Substitutions in a minibinder against a bacterial DUF1330 domain-containing protein

The target is a DUF1330 domain-containing protein from bacteria.

Target sequence: MPNDSRPKGYWVAHVDVHDMERYKDYINANGPVFAEYDARFLVRGGGREVREGQFRSRTVVIEFKDFETAKACYDSMAYQDAKALRDPVSAGDMQIIEGYGE

Starting binder sequence: MSEKEALRRELEAKLEAELEKIEEAKRRGASKDRIRAMYDHAEYVIDFYIEYGGLEDMKERREELRREWREYARQ

Here is the predicted structure of the unmutated complex.
Amino acid sequence: MPNDSRPKGYWVAHVDVHDMERYKDYINANGPVFAEYDARFLVRGGGREVREGQFRSRTVVIEFKDFETAKACYDSMAYQDAKALRDPVSAGDMQIIEGYGE
Amino acid sequence: MSEKEALRRELEAKLEAELEKIEEAKRRGASKDRIRAMYDHAEYVIDFYIEYGGLEDMKERREELRREWREYARQ
């Protein structure tokens, strides 16, 4: 049916972690949130080669059921509480992107 | 104890806690999607310690979790 072909939603982030010890609090807090939204990690700091431009050292790509779900996870109180734990100890660029449908 | 060995023990304790949560979720009938996400999180924790803690030898433990999830998914 047509409704089963909705494009996926994605988080794409590039992050520098300044304090590993404190960043662990964010990791512990975000696990239940990602589980609630059935998030799937596609990239989580694996091998990488920068060919052009500049990027922070760690890349994360997370897939969600659709664009609205990816936005809902980010906007949730639970995720925003977790984010507050990483804000003082990391620097990042993060965007939410709708995938190519079909 | 070296700094790496201390981080390894910390990671192992954290993984034990995460695996207990996964087993509890299985006992409570959580969906396969929910259990997959919990395994994904546990692997993410290991990857973080490898990347920022220098624990390259923990790659084998990450692969063990991946195999455990795959075995569970087939049931």

All complexes described here are computed models, and every outcome is a prediction rather than a measurement.

The first variant combines E43Y and D47T in binder helix 2. The starting design cannot be placed reliably on the target, so Glu43 and Asp47 have no assignable contacts. The variant ranks lower. Its placement is also uncertain, leaving no structural explanation, and the starting sequence remains the working design.

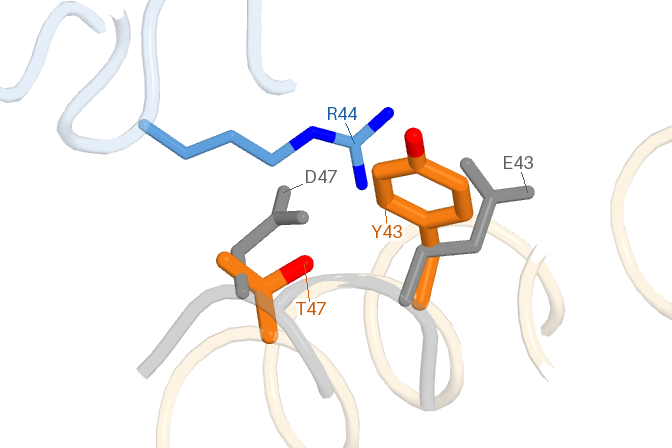
E43Y and D47T are shown with target Arg44, with old side chains in gray, new ones in orange and target residues in blue. In every panel, a dashed line is a polar contact in that particular model; a bond that most other predictions lack is treated as absent in the text.

E43K and Y49Q in helix 2 are next paired with R66F in helix 3, again with no known partners for the original residues. The combination is expected to reduce affinity. No dependable binding mode emerges to show which substitution is responsible.

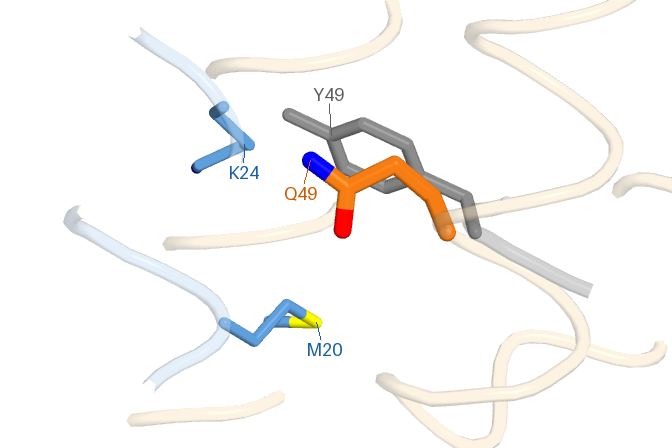
Y49Q is shown with target Met20 and Lys24.

D40S replaces Asp40 in helix 2, whose contacts are likewise undefined. This variant ranks far higher and becomes the working design. The binder now takes up a defined position, with Ser40 resting against target Arg40 and hydrogen bonding to the backbone of target Phe41. A small, neutral hydroxyl probably suits this close approach better than a carboxylate, which is costly to strip of water.

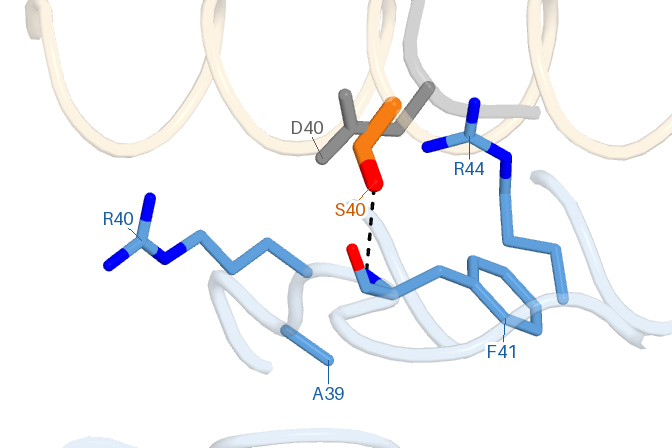
D40S is shown with target Ala39, Arg40, Phe41 and Arg44.

Y44G removes a helix 2 ring that lies against target Ile27, Phe41 and Arg44. The substitution is expected to reduce affinity sharply. Gly44 makes only a backbone hydrogen bond to target Arg44, and binder His41 loses its hydrogen bonds to target Asn30 and the Ile27 backbone. Lost packing and the low helix propensity of glycine may both contribute.

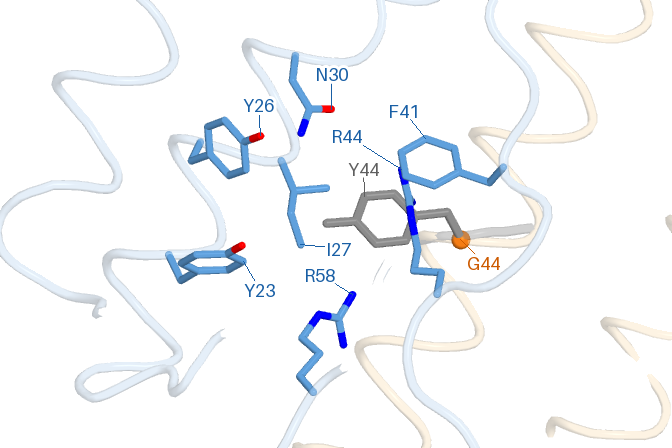
Y44G is shown with target residues including Ile27, Asn30, Phe41 and Arg44.

Y44A changes the same tyrosine, this time alongside E51T, further along helix 2, where Glu51 hydrogen bonds to the backbone of target Gly46 and forms a salt bridge with target Arg58. The pair ranks far lower. Ala44 still meets target Phe41 and Arg44, but neither it nor binder His41 packs against target Ile27, and Thr51 only grazes target Gly45. The loss at either site could account for the decline.

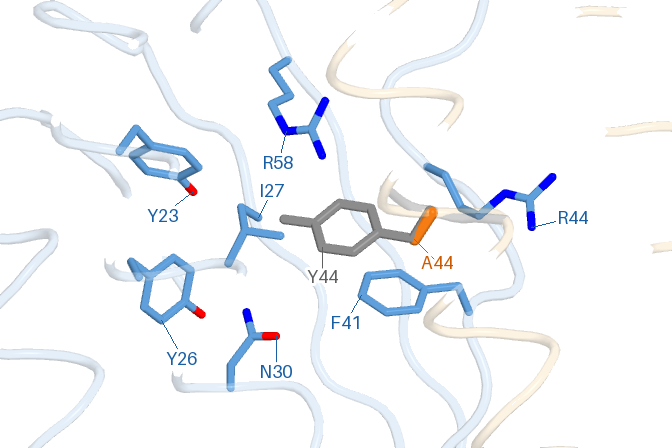
Y44A is shown with nearby target residues, among them Ile27, Phe41 and Arg44.

H41S shortens His41 in helix 2, which contacts target Ile27, Asn30 and Gly31 through both packing and hydrogen bonds. The result ranks lower than the working design. Ser41 retains only the contact with target Gly31, while neighboring contacts rearrange. Serine appears too short to cover this part of the target helix.

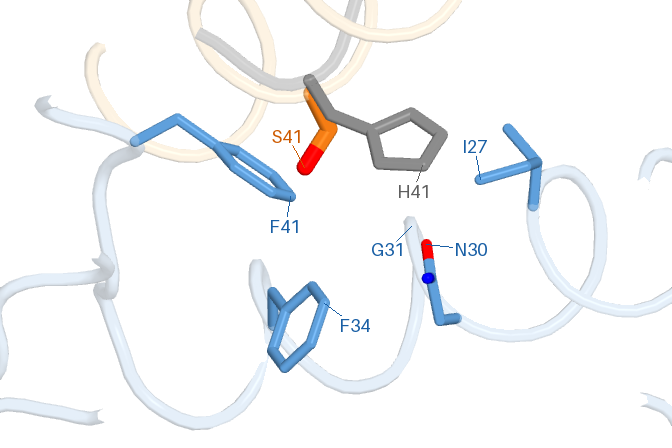
H41S is shown with target Ile27, Asn30, Gly31, Phe34 and Phe41.

Y44E puts an acid in place of the ring that meets target Ile27, Phe41 and Arg44. It is expected to reduce affinity greatly. Glu44 reaches the same residues but forms no salt bridge with the arginine, and binder His41 again loses its hydrogen bonds to target Ile27 and Asn30. An unpaired charge beside nonpolar side chains is a plausible liability.

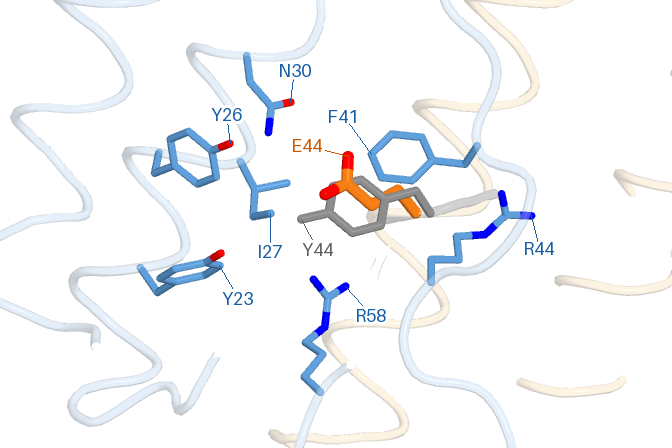
Y44E is shown amid target residues including Ile27, Asn30, Phe41 and Arg44.

Y44S and E51H together alter the tyrosine at target Ile27, Phe41 and Arg44 and the glutamate bonded to target Gly46 and Arg58. This variant ranks much lower. Ser44 does not reach target Ile27, binder His41 loses packing against target Ile27 and Asn30, and His51 merely brushes target Gly45 and Arg58. The two effects cannot be separated, although the recurring disturbance of His41 suggests that Tyr44 helps to position this histidine.

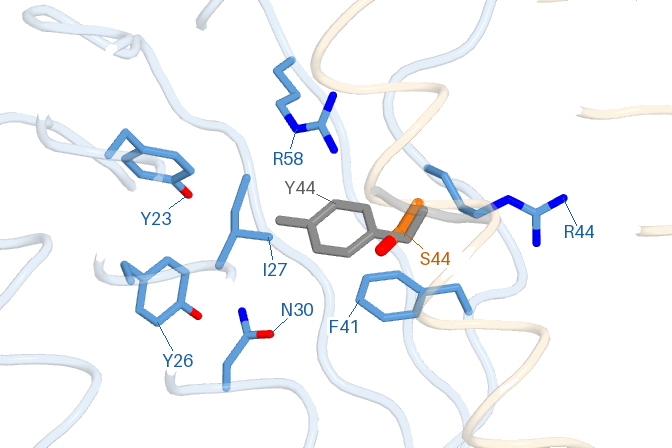
Y44S is shown with target residues including Ile27, Phe41, Arg44 and Arg58.

R36D, Y49W and E51N all fall in helix 2. Arg36 lies against target Arg40 despite their shared charge, Tyr49 leans on target Lys24, and Glu51 engages target Gly46 and Arg58. Together they are expected to reduce affinity substantially. The binder no longer has a reliable placement, so the cause cannot be traced to any one substitution.

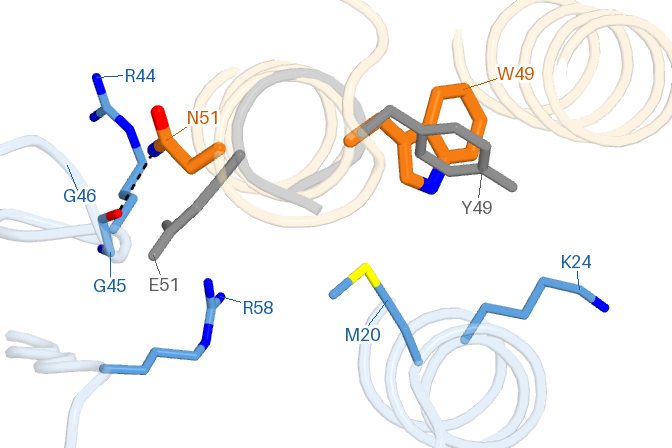
E51N and Y49W are shown with target Met20, Lys24, Arg44, Gly45, Gly46 and Arg58.

F48D exchanges a helix 2 phenylalanine, in contact with target Met20, Tyr23 and Ile27, for aspartate. The variant ranks far lower. This change alone leaves the complex without a well-defined arrangement, probably because the nonpolar patch anchors the binder and a short, charged side chain cannot fill it.

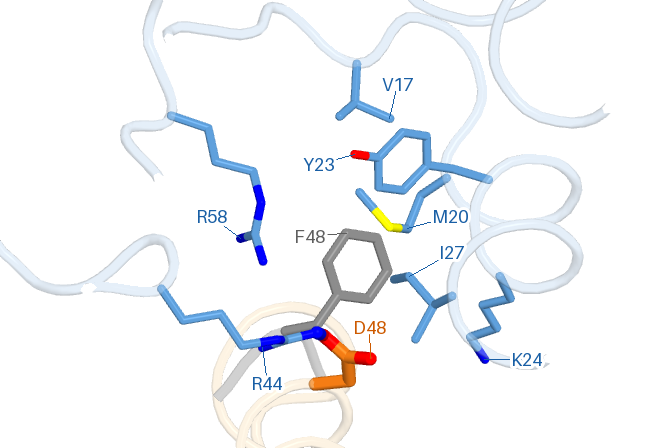
F48D is shown with target residues including Met20, Tyr23 and Ile27.

D33E lengthens Asp33, which sits early in helix 2 against the similarly charged target Asp38. Predicted affinity is essentially unchanged, and Asp33 is kept. Glu33 still touches target Asp38 with the charges no longer so close, a relief that seems to matter little.

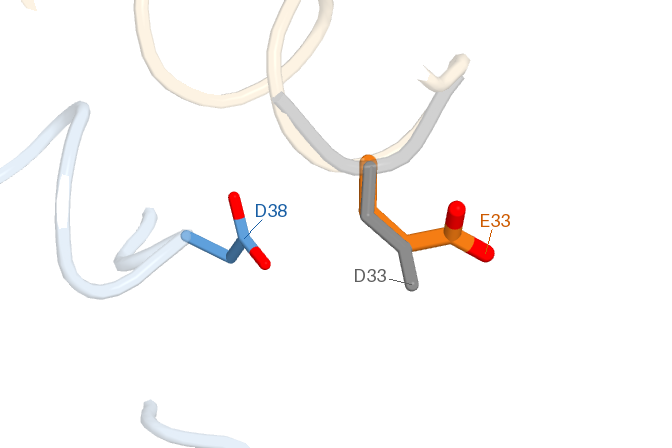
D33E is shown with target Asp38.

The next variant joins A6R in helix 1 with H41Y and Y44N. Ala6 has no persistent partner, His41 contacts target Ile27, Asn30 and Gly31, and Tyr44 contacts target Ile27, Phe41 and Arg44. The set is expected to enhance affinity, and all three substitutions join D40S in the working design. Arg6 forms a salt bridge with target Glu21, though it also approaches target Lys24. Tyr41 covers target Ile27 and Gly31 and hydrogen bonds to the Ile27 backbone, while Asn44 lies against target Phe41 and Arg44 and hydrogen bonds to target Arg58. Tyr41 may take over the packing at target Ile27, permitting a smaller polar residue at binder position 44, but no variant isolates these contributions.

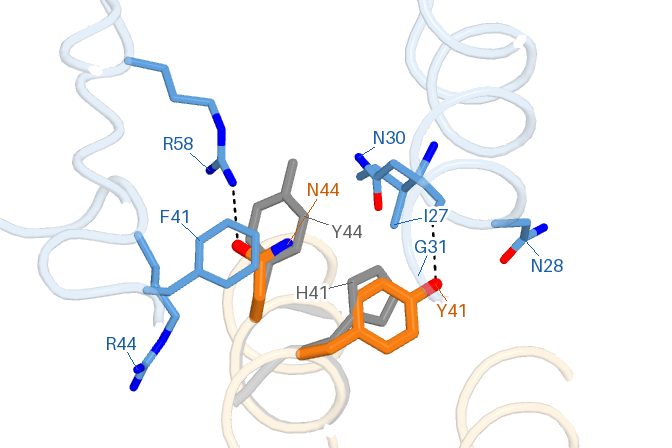
H41Y and Y44N are shown with target residues including Ile27, Gly31, Phe41, Arg44 and Arg58.

R62H replaces a helix 3 arginine whose charge lies near that of target Arg44. It ranks lower than the working design. His62 avoids the like-charge pairing and hydrogen bonds to target Arg44, so the contacts do not explain the result.

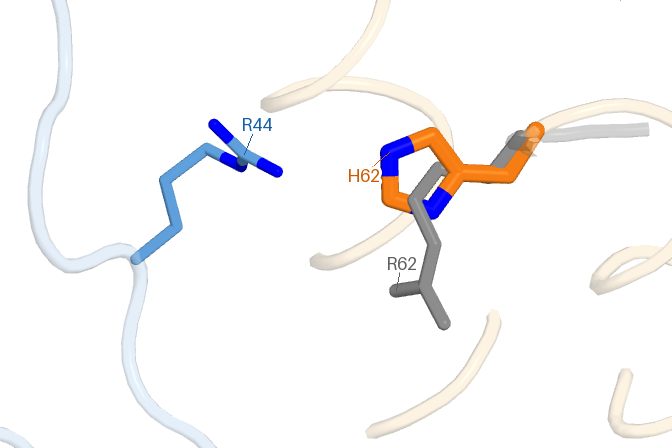
R62H is shown with target Arg44.

V45I, F48Y and Y49N cluster in helix 2. Val45 makes only glancing contact with target Ile27, Phe48 sits among target Met20, Tyr23, Lys24 and Ile27, and Tyr49 rests on target Met20 and Lys24. The combination is expected to reduce affinity markedly. Ile45 remains peripheral, and Tyr48 keeps the partners of the phenylalanine while also reaching target Arg58 and hydrogen bonding to the backbone of target Met20. Asn49 trades aromatic packing for a hydrogen bond to target Lys24, which loses its salt bridge with binder Glu10. The missing ring at position 49 or the cost of burying a hydroxyl at position 48 could be responsible.

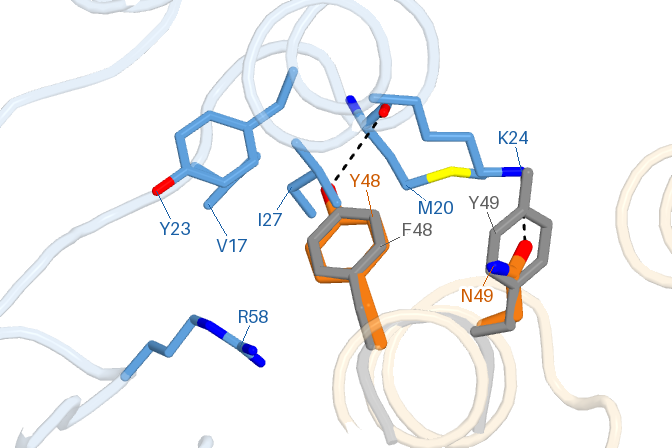
F48Y and Y49N are shown with target Val17, Met20, Tyr23, Lys24, Ile27 and Arg58.

E51Q neutralizes the glutamate that bonds to target Gly46 and Arg58, and the accompanying R66E reverses a positive charge in helix 3 near target Arg44. This variant ranks higher, and both substitutions are carried forward. Gln51 lies against target Gly45 and hydrogen bonds to target Arg58 and the backbone of target Arg44 and Gly45. Glu66 has no lasting contact, and binder Ala37 gains one with target Ala39. An amide, able to both donate and accept hydrogen bonds, may suit this stretch of backbone better than a carboxylate, but reduced repulsion from target Arg44 could also explain the gain.

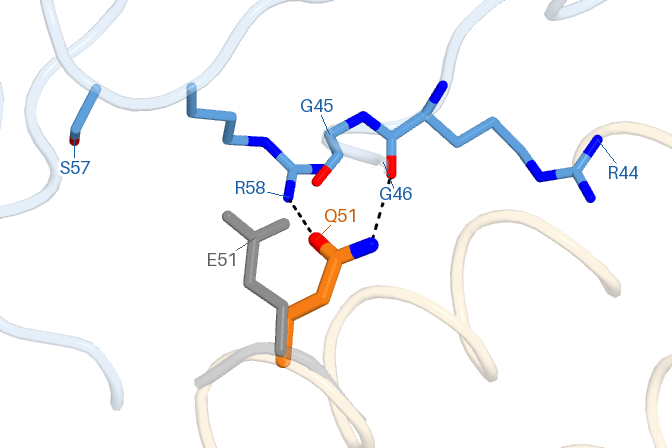
E51Q is shown with target Arg44, Gly45, Gly46, Ser57 and Arg58.

E10D, A37F and Y41E span helices 1 and 2. Glu10 pairs with target Lys24 near target Glu21, Ala37 fits against target Asp38 and Ala39, and Tyr41 covers target Ile27 and Gly31. The variant ranks far lower, and its position on the target becomes uncertain. A shorter reach at position 10, crowding at 37 and a charge replacing the ring at 41 are all possible causes.

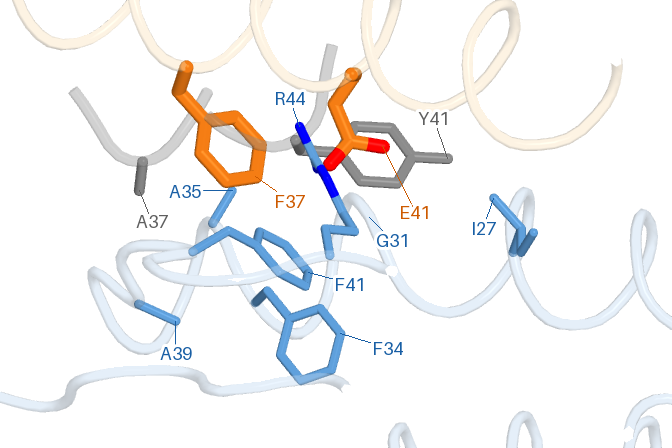
Y41E and A37F are shown with target residues including Ile27, Gly31, Ala35 and Ala39.

E60P and E63D change two helix 3 glutamates that make no sustained contact with the target. The ranking is about the same, and neither is adopted. The new residues also stay clear of the target, and binder Leu7 loses its contact with target Met20. Although proline usually disrupts helices, the modeled interface seems insensitive to it here.

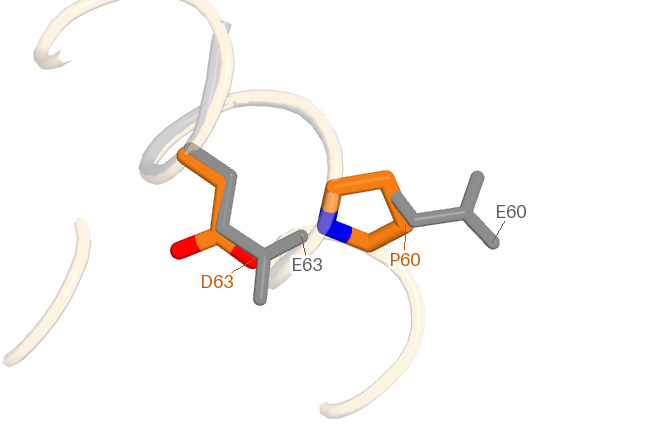
E60P and E63D are shown, with no target residue close enough to draw.

K21L replaces a helix 1 lysine that has no regular target partner. It is expected to reduce affinity. Leu21 does not engage the target either, so the interface contacts offer no explanation.

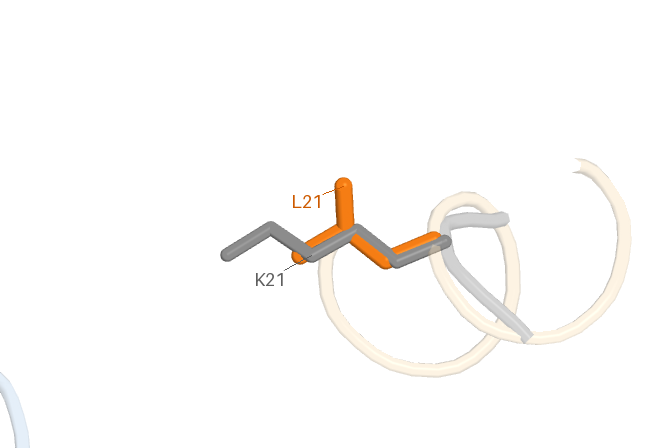
K21L is shown, with no target residue within drawing range.

E20A trims the adjacent binder residue, Glu20, which also lies outside the interface. The variant ranks about level with the working design and is not retained. Ala20 makes no stable target contact, consistent with a minor role for this position.

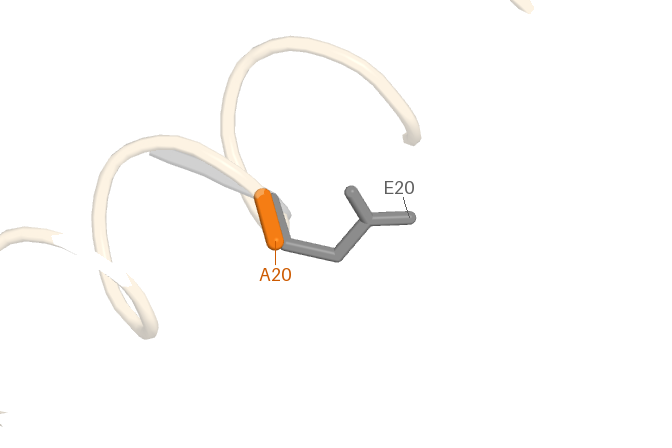
E20A is shown, with no target residue near enough to appear.

The best design overall carries A6R, D40S, H41Y, Y44N, E51Q and R66E. It ranks far higher than the starting design, and its interface is predicted with confidence.

Final binder sequence: MSEKERLRRELEAKLEAELEKIEEAKRRGASKDRIRAMYSYAENVIDFYIQYGGLEDMKERREELEREWREYARQ

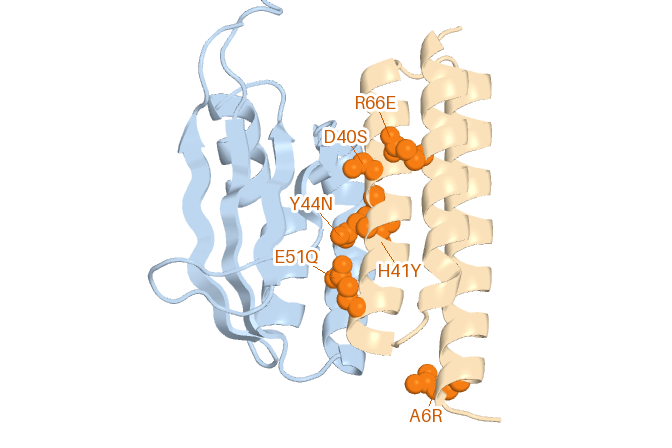
The final complex is shown with the target in pale blue, the binder in pale orange and the side chains that differ from the start as orange spheres.

Against this target, the predictions favor an interface carried by binder helix 2. The clearest preferences, each supported by a single substitution, are for a small neutral serine over aspartate at position 40, next to the backbone of target Phe41, and for a nonpolar ring over aspartate at position 48, against target Met20, Tyr23 and Ile27. Position 41 appears to need a ring that can also hydrogen bond along target Ile27 and Gly31. Position 44 depends on context: tyrosine is preferred alongside His41, whereas asparagine is accommodated with Tyr41 and Arg6.

Evidence from combined substitutions is less direct. It favors a small Ala37, an aromatic Tyr49 over target Met20 and Lys24, and a long polar residue such as Gln51 reaching target Arg58 and the backbone around target Gly45. Complementary charges border this core in the final model, with binder Arg6, Glu10 and Arg34 pairing with target Glu21, Lys24 and Asp38, respectively, and binder Glu43 and Asp47 with target Arg44. The predictions disfavor acids at binder positions 40, 44 and 48, shortening residue 41, and removing Tyr44 while His41 remains. They also caution against removing every like-charge pairing, since doing so brings no benefit at position 33 and lowers the ranking at position 62.